# Reshaping a minibinder against a LacI family regulator

The target was a LacI family transcriptional regulator from the Burkholderia cepacia complex, or possibly one domain of it: MKSKHDHVTSELGGSDLLPMPERPAYMAAPWFAALCVEIQRANVTAVAARMGVSRVNLSLFVHGKGEYRVGGRAKPNLMEARYRRAFKQIVCPHTAAVVEVDDCRVIALRPAPTHNPLQLAHWQCCQRCPYRPK

The starting design was a 93-residue minibinder: DDDDDDEDARKLFEEIMDGAVLIEEALDEDDDDIDIEKLEKVIKKLLKFAKKAGLDKYIKQVKKIKKKLEKGDKDVVDELLEILDDVWEIYED

Modelled complex:
Amino acid sequence: MKSKHDHVTSELGGSDLLPMPERPAYMAAPWFAALCVEIQRANVTAVAARMGVSRVNLSLFVHGKGEYRVGGRAKPNLMEARYRRAFKQIVCPHTAAVVEVDDCRVIALRPAPTHNPLQLAHWQCCQRCPYRPK
Amino acid sequence: DDDDDDEDARKLFEEIMDGAVLIEEALDEDDDDIDIEKLEKVIKKLLKFAKKAGLDKYIKQVKKIKKKLEKGDKDVVDELLEILDDVWEIYED
């Protein structure tokens, strides 16, 4: 059992591994937990590529190290924006279901599906949706 | 038993990665004000690290990036970040 990446992902929830009492505030956010789940499902390299960010940056962010530590100079809100563009799950106003934004892009950006009444209704809702990709 | 050399390389590696985070952050914002001095410092530290670690392939790439930066080529940041991802994979652990 050599400790490499696999052990890091299984220990992300262990705040008792930190000697400091302070965790960066962004780690409490639900989107951070969702990001960690995506990394556990795949790996840091794949998730970083999907988010359009270097693996180094994402790895430091997930562990709260370097400039992401409490008092550091990095801005977690920029990583939030990267995550939301790549992975954001929303409650779809039309279906009331939790969906990924990539699925919304497929639906919202296609031509109006005038031949299918159910798809047209969904598409029309997407044109007014605050989550519509631009 | 060369703890000092390993610790120096580790500290240099961490400084490089911290600098890269801030540079990548500046790219996501309006990059009219990319701090060239910070970028040059990261490149200098990366060159020093690559020489210490014996990464000859990356020494050549970093020198090319340094010359491009002197000409004002903005694409150097993307090239730098790719090198840092490669170096991270080699030095991970």

The site included a helical stretch of the target carrying R55, V56, N57, S59 and L60, loop residues such as S54, E67, Y68, R73 and K75, and helical L78, R82 and R85. The binder faced it with helices 1 and 4. Every structure and outcome here was computed, and none was measured.

Each step mutated the running best, initially the starting design. Mutations are always in the binder, and target residues are labelled as such.

## Helix 1 and the binder's tail

Step 1 changed V to A at position 21 and E to R at position 25, and computed binding went down. V21 had rested against target N57 and Y68, and E25 had hydrogen-bonded to the backbone of target K75. The variant could not be placed reliably, perhaps because alanine filled less space and arginine brought positive charge near that lysine.

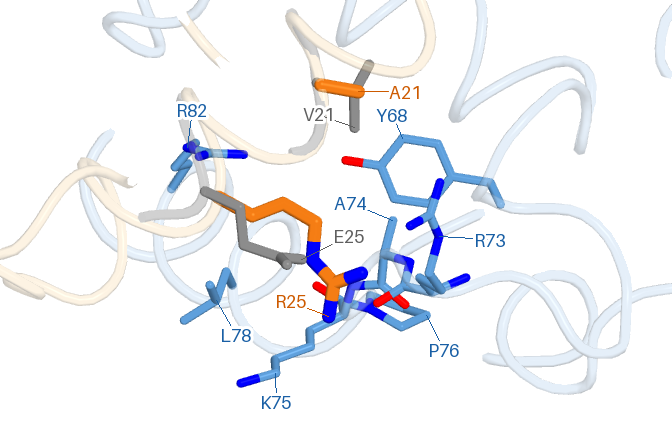
V21A and E25R overlaid on the earlier pose near target Y68, K75 and L78, with old side chains gray, new ones orange and target residues blue. The close-ups each come from a single predicted structure, whose polar contacts are dashed; the text counts only contacts that most of the models share.

Step 2 combined D to L at position 18, V to Q at position 21 and E to L at position 92, and was inferior by the score. It removed a charge near the acidic target E67, but also made V21 polar and gave up E92's salt bridge to target R55. No dependable pose emerged.

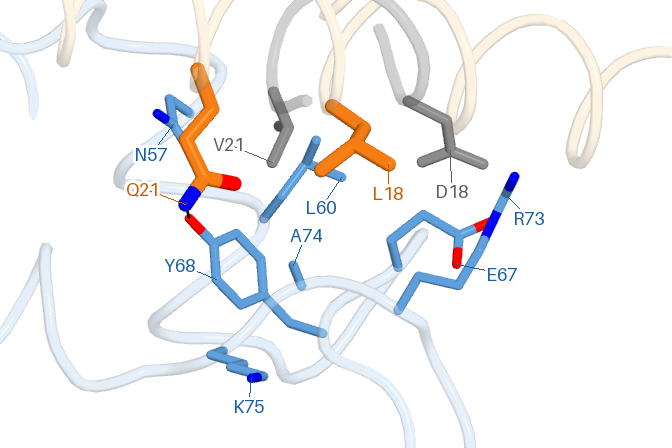
D18L and V21Q beside target N57, E67 and Y68.

In step 3, D to S at position 28 and E to K at position 92 were predicted to be deleterious. The acids had paired with target R82 and R55, respectively. The new pose was uncertain, but neither replacement could balance an arginine's charge.

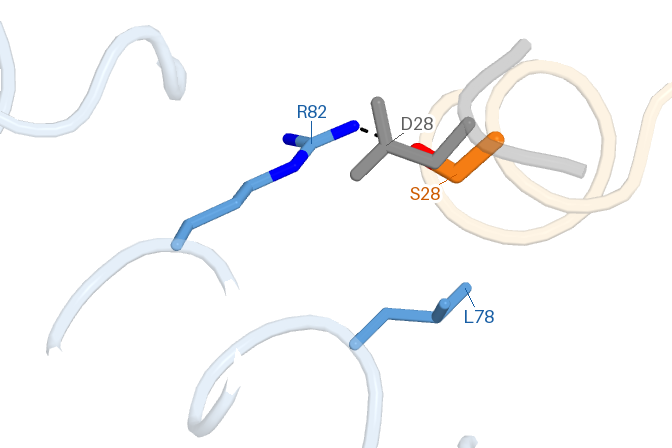
D28S beside target L78 and R82.

Step 4 made M to Y at position 17, L to Y at position 22 and E to A at position 92, and computed binding fell. M17 had touched target V56, and L22 target E67 and R73. Without a trustworthy pose, the added bulk could not be separated from the loss of E92's charge.

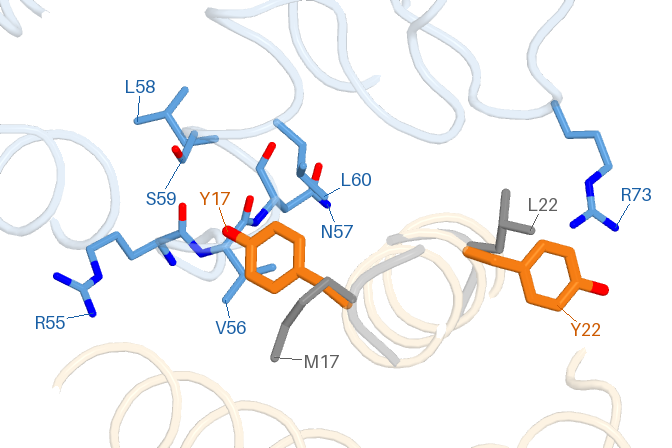
M17Y and L22Y overlaid on the earlier pose near target V56, L60 and R73.

Step 5, D to Y at position 18 and L to Y at position 22, was far superior by the score and became the running best. Y18 lay against target E67 and R73, while Y22 made no lasting contact. Replacing an acid beside target E67 with a neutral ring plausibly relieved repulsion and added packing, though neither mutation was tested alone.

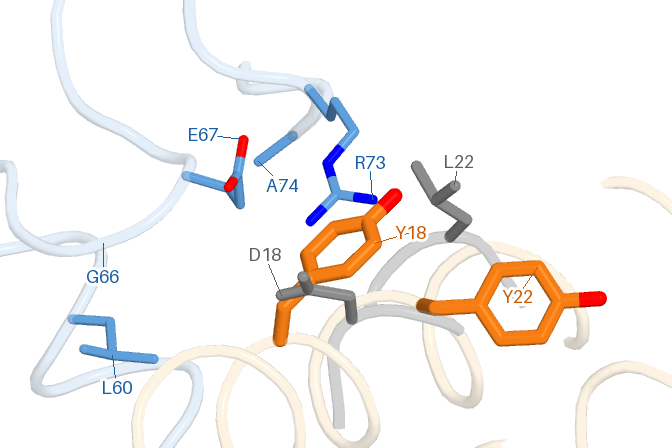
D18Y and L22Y near target E67 and R73.

Step 6 changed V to F at position 21 and D to E at position 93, and computed binding dropped sharply. Tail residue D93 had only grazed target K65. Phenylalanine may have been too large for valine's place against target N57 and Y68, but no reliable pose confirmed this.

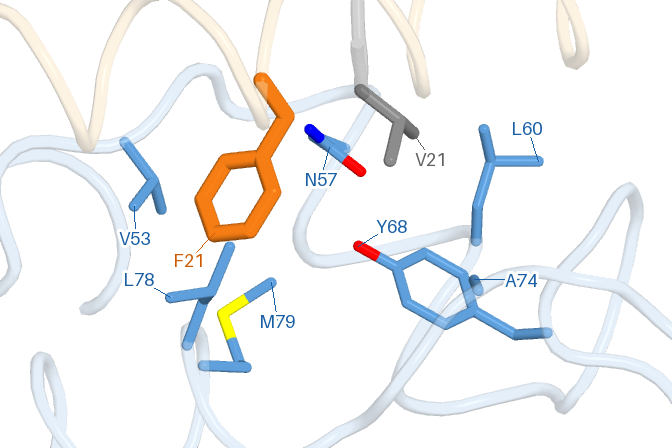
V21F among target N57, L60 and Y68.

## Where helices 1 and 4 meet the target

Step 7 brought V to S at position 21, D to M at position 85 and I to V at position 90, and was predicted to be strongly deleterious. The pose was unresolved. Serine offered less nonpolar surface, methionine could not reproduce D85's side-chain hydrogen bonding to the backbone at target R55 and V56, and I90 had made no regular contact.

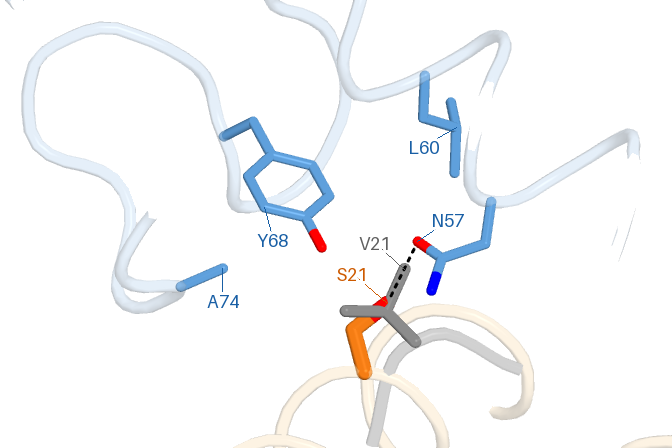
V21S beside target N57 and Y68.

In step 8, E to Q at position 25, D to E at position 28 and D to S at position 85 proved far inferior by the score. Acids disappeared beside target K75 and R55, and the one paired with target R82 grew longer. With no credible pose, the cause remained open.

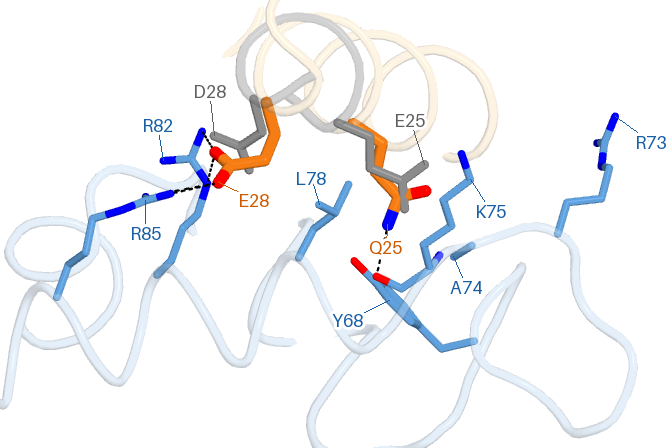
E25Q and D28E near target K75, L78 and R82.

Step 9, M to T at position 17 and E to Y at position 25, sent computed binding far down. The variant had no reliable placement. Threonine may have fallen short of target V56, and tyrosine lacked the charge that suited the neighbourhood of target K75.

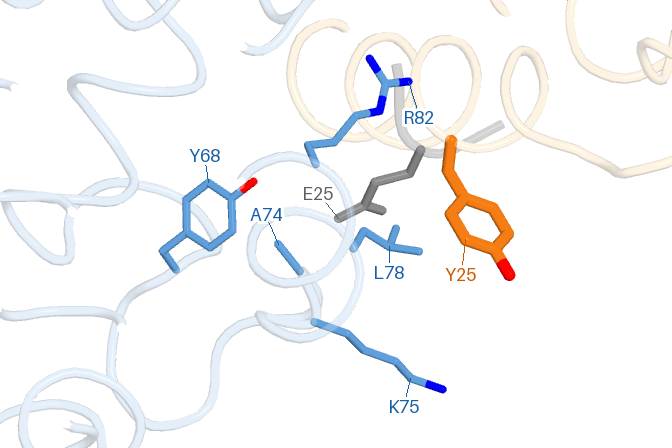
E25Y near target A74, K75 and L78.

Step 10 paired D to E at position 28 with W to Y at position 88. It was predicted to be beneficial and became the running best. The longer E28 lay along target L78 and R82 and formed a salt bridge with target R85. Y88 kept tryptophan's contacts with target V56, S59 and L60, and added a hydrogen bond to that serine. Either could have helped, even as M17 lost touch with target V56.

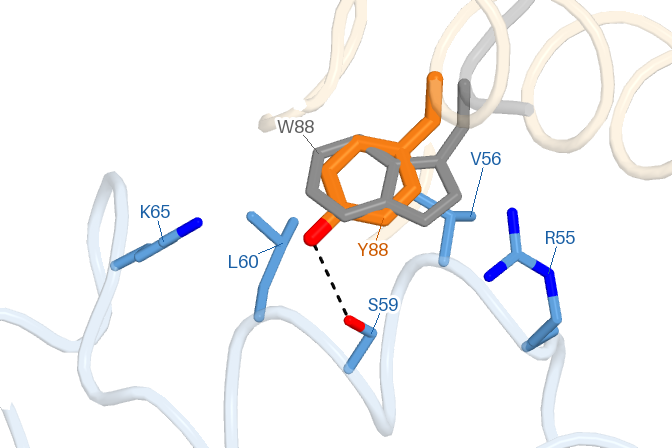
W88Y against target V56, S59 and L60.

Step 11 made D to R at position 8, Y back to L at position 22 and D to S at position 85. Computed binding went up, and all were carried forward. Positions 8 and 22 had no persistent target contact before or after. S85 gave up a salt bridge to target R55, but kept the hydrogen bond to the backbone of target V56 and nestled against both.

E82 and D86 now paired with target R55, and L81 reached target S54, although Y88 lost its hydrogen bond. The smaller serine may have let helix 4 settle differently. With E28 and S85 both accepted, E25Q became the likeliest culprit in step 8, albeit on a different background.

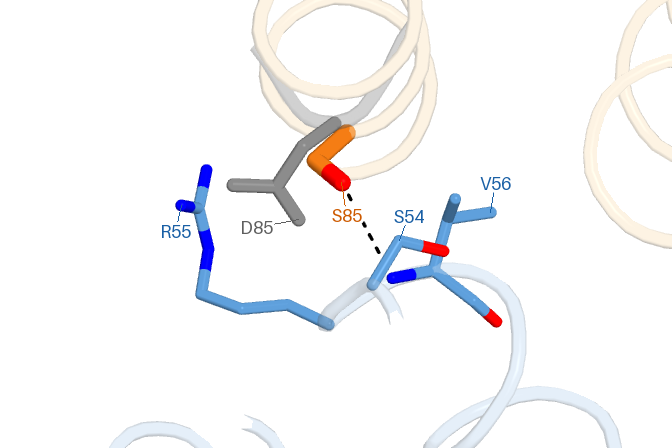
D85S beside target S54, R55 and V56.

## Around target S54, R55 and K75

Step 12 changed E to K at both positions 29 and 89, and was inferior by the score. Their salt bridges to target K75 and R55, respectively, vanished, as did E25's hold on target K75. Repulsion between positive charges was a likely reason.

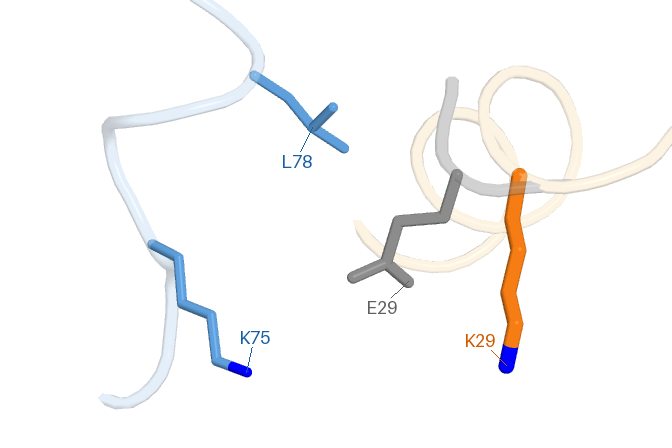
E29K near target K75 and L78.

Step 13 combined Y to G at position 18, K to L at position 48 and Q to L at position 61, and computed binding fell steeply. Positions 48 and 61 stayed clear of the target. Glycine only brushed target E67, and L22 took over contact with target E67 and R73. Losing the ring probably mattered, and glycine can also destabilize a helix.

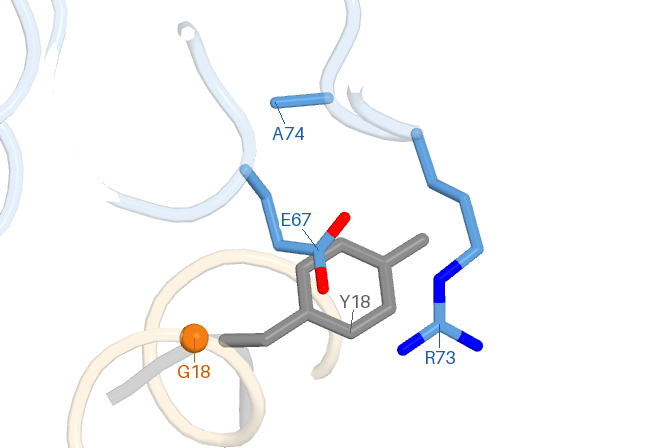
Y18G near target E67, R73 and A74.

In step 14, A to I at position 20 and E to P at position 89 were predicted to be highly deleterious. Position 20 made only marginal contact with either side chain. Proline, which disrupts helices, removed a salt bridge to target R55, and E82's bridge and S85's hydrogen bond disappeared too, suggesting a disturbed helix 4.

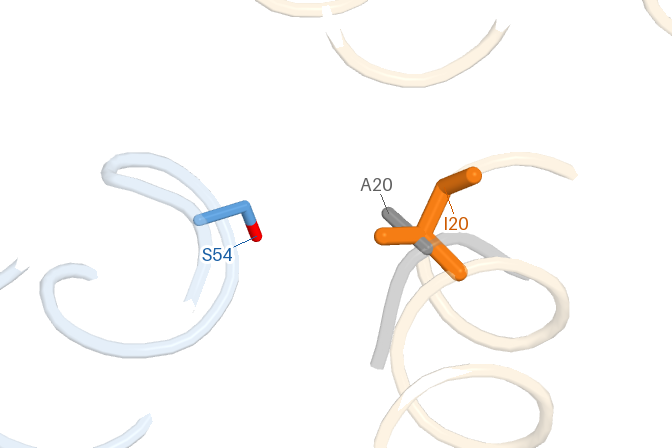
A20I near target S54, with the old binder overlaid on the new pose.

Step 15, E to Q at position 15 and E to P at position 24, was much inferior by the score, and its pose was undetermined. E15 had lacked a stable contact in the running best, whereas E24 had hydrogen-bonded to target S54, N57 and R82. Proline could not replace that network and may have bent helix 1.

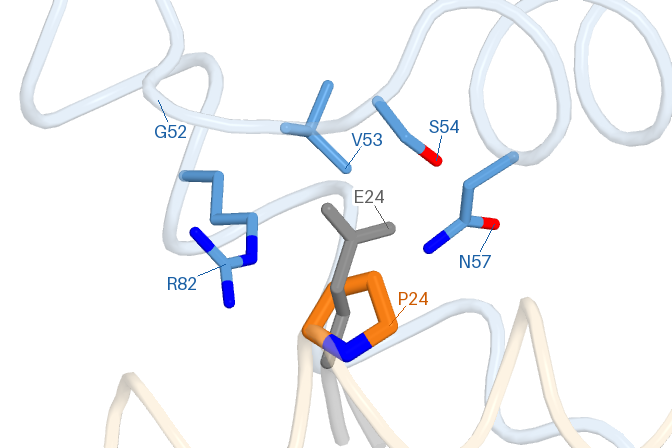
E24P overlaid on the earlier pose near target S54, N57 and R82.

Step 16 made A to R at position 20 and E to K at position 25, and computed binding went down greatly. No convincing pose was found. Arginine added bulk where alanine had skimmed target V56, and lysine reversed the charge beside target K75, both plausibly unwelcome on this basic surface.

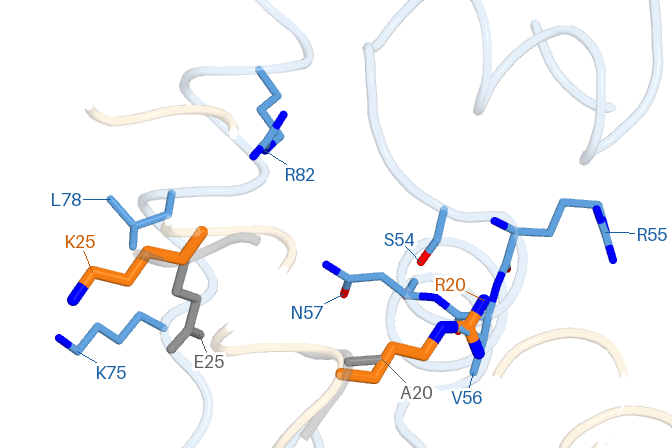
A20R and E25K overlaid on the earlier pose near target R55, V56 and K75.

Step 17 changed E to Q at position 29 and Y to F at position 88, and was predicted to be very deleterious. F88 retained the contacts with target V56, S59 and L60, while Q29 lost target K75 and L78. That pointed toward the missing charge, without excluding a role for tyrosine's hydroxyl.

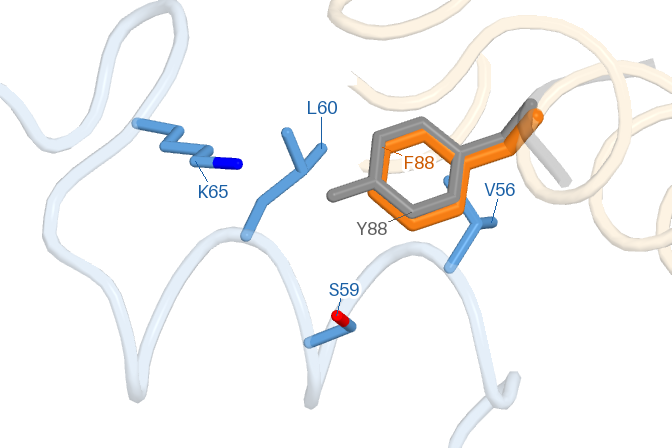
Y88F against target V56, S59 and L60.

Step 18, L to N at position 81 and S to T at position 85, was far inferior by the score. Both new residues hydrogen-bonded to target R55, but position 85 lost its bond to target V56, and E82 its salt bridge. The new bonds apparently did not make up for the altered fit.

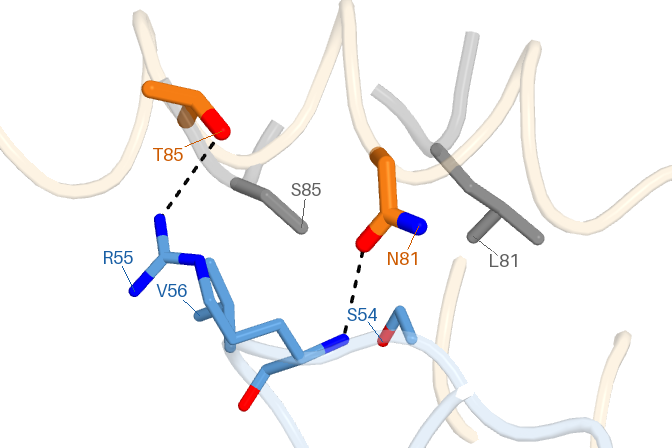
L81N and S85T beside target S54, R55 and V56.

## The interface as a whole

The best design came from step 11 and carried R8, Y18, E28, S85 and Y88. It was far superior to the start by the score, with a confidently modelled interface: DDDDDDERARKLFEEIMYGAVLIEEALEEDDDDIDIEKLEKVIKKLLKFAKKAGLDKYIKQVKKIKKKLEKGDKDVVDELLEILSDVYEIYED

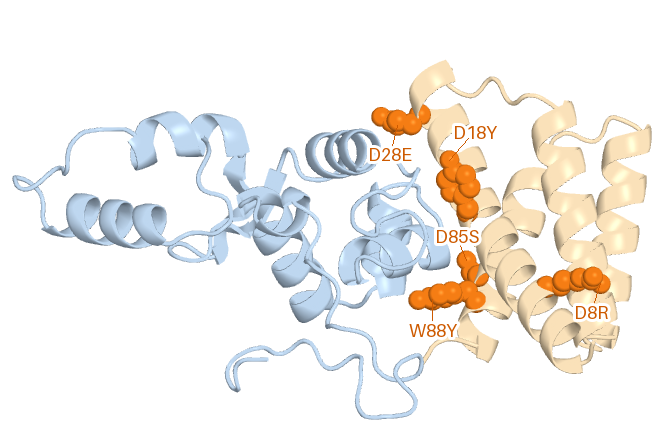
The final complex, with the target pale blue, the binder pale orange and changed side chains as orange spheres.

Because mutations came in groups, individual preferences remain inferences. On helix 1, the predictions favored an aromatic ring at position 18 against target E67 and R73, and a compact nonpolar valine at 21 against target N57 and Y68. They also favored glutamates: E24 hydrogen-bonding to target S54 and N57, E25 and E29 beside target K75, and E28 reaching target R82 and R85.

On helix 4, the predictions favored acids at 82, 86 and 89 around target R55, leucine at 81 against target S54, a small hydrogen-bonding serine at 85 beside target V56, and tyrosine at 88 over target V56, S59 and L60. They disfavored neutralizing or reversing the acids at 25, 29 and 89, changing the size or polarity of V21, and putting proline or glycine into the contacting helices.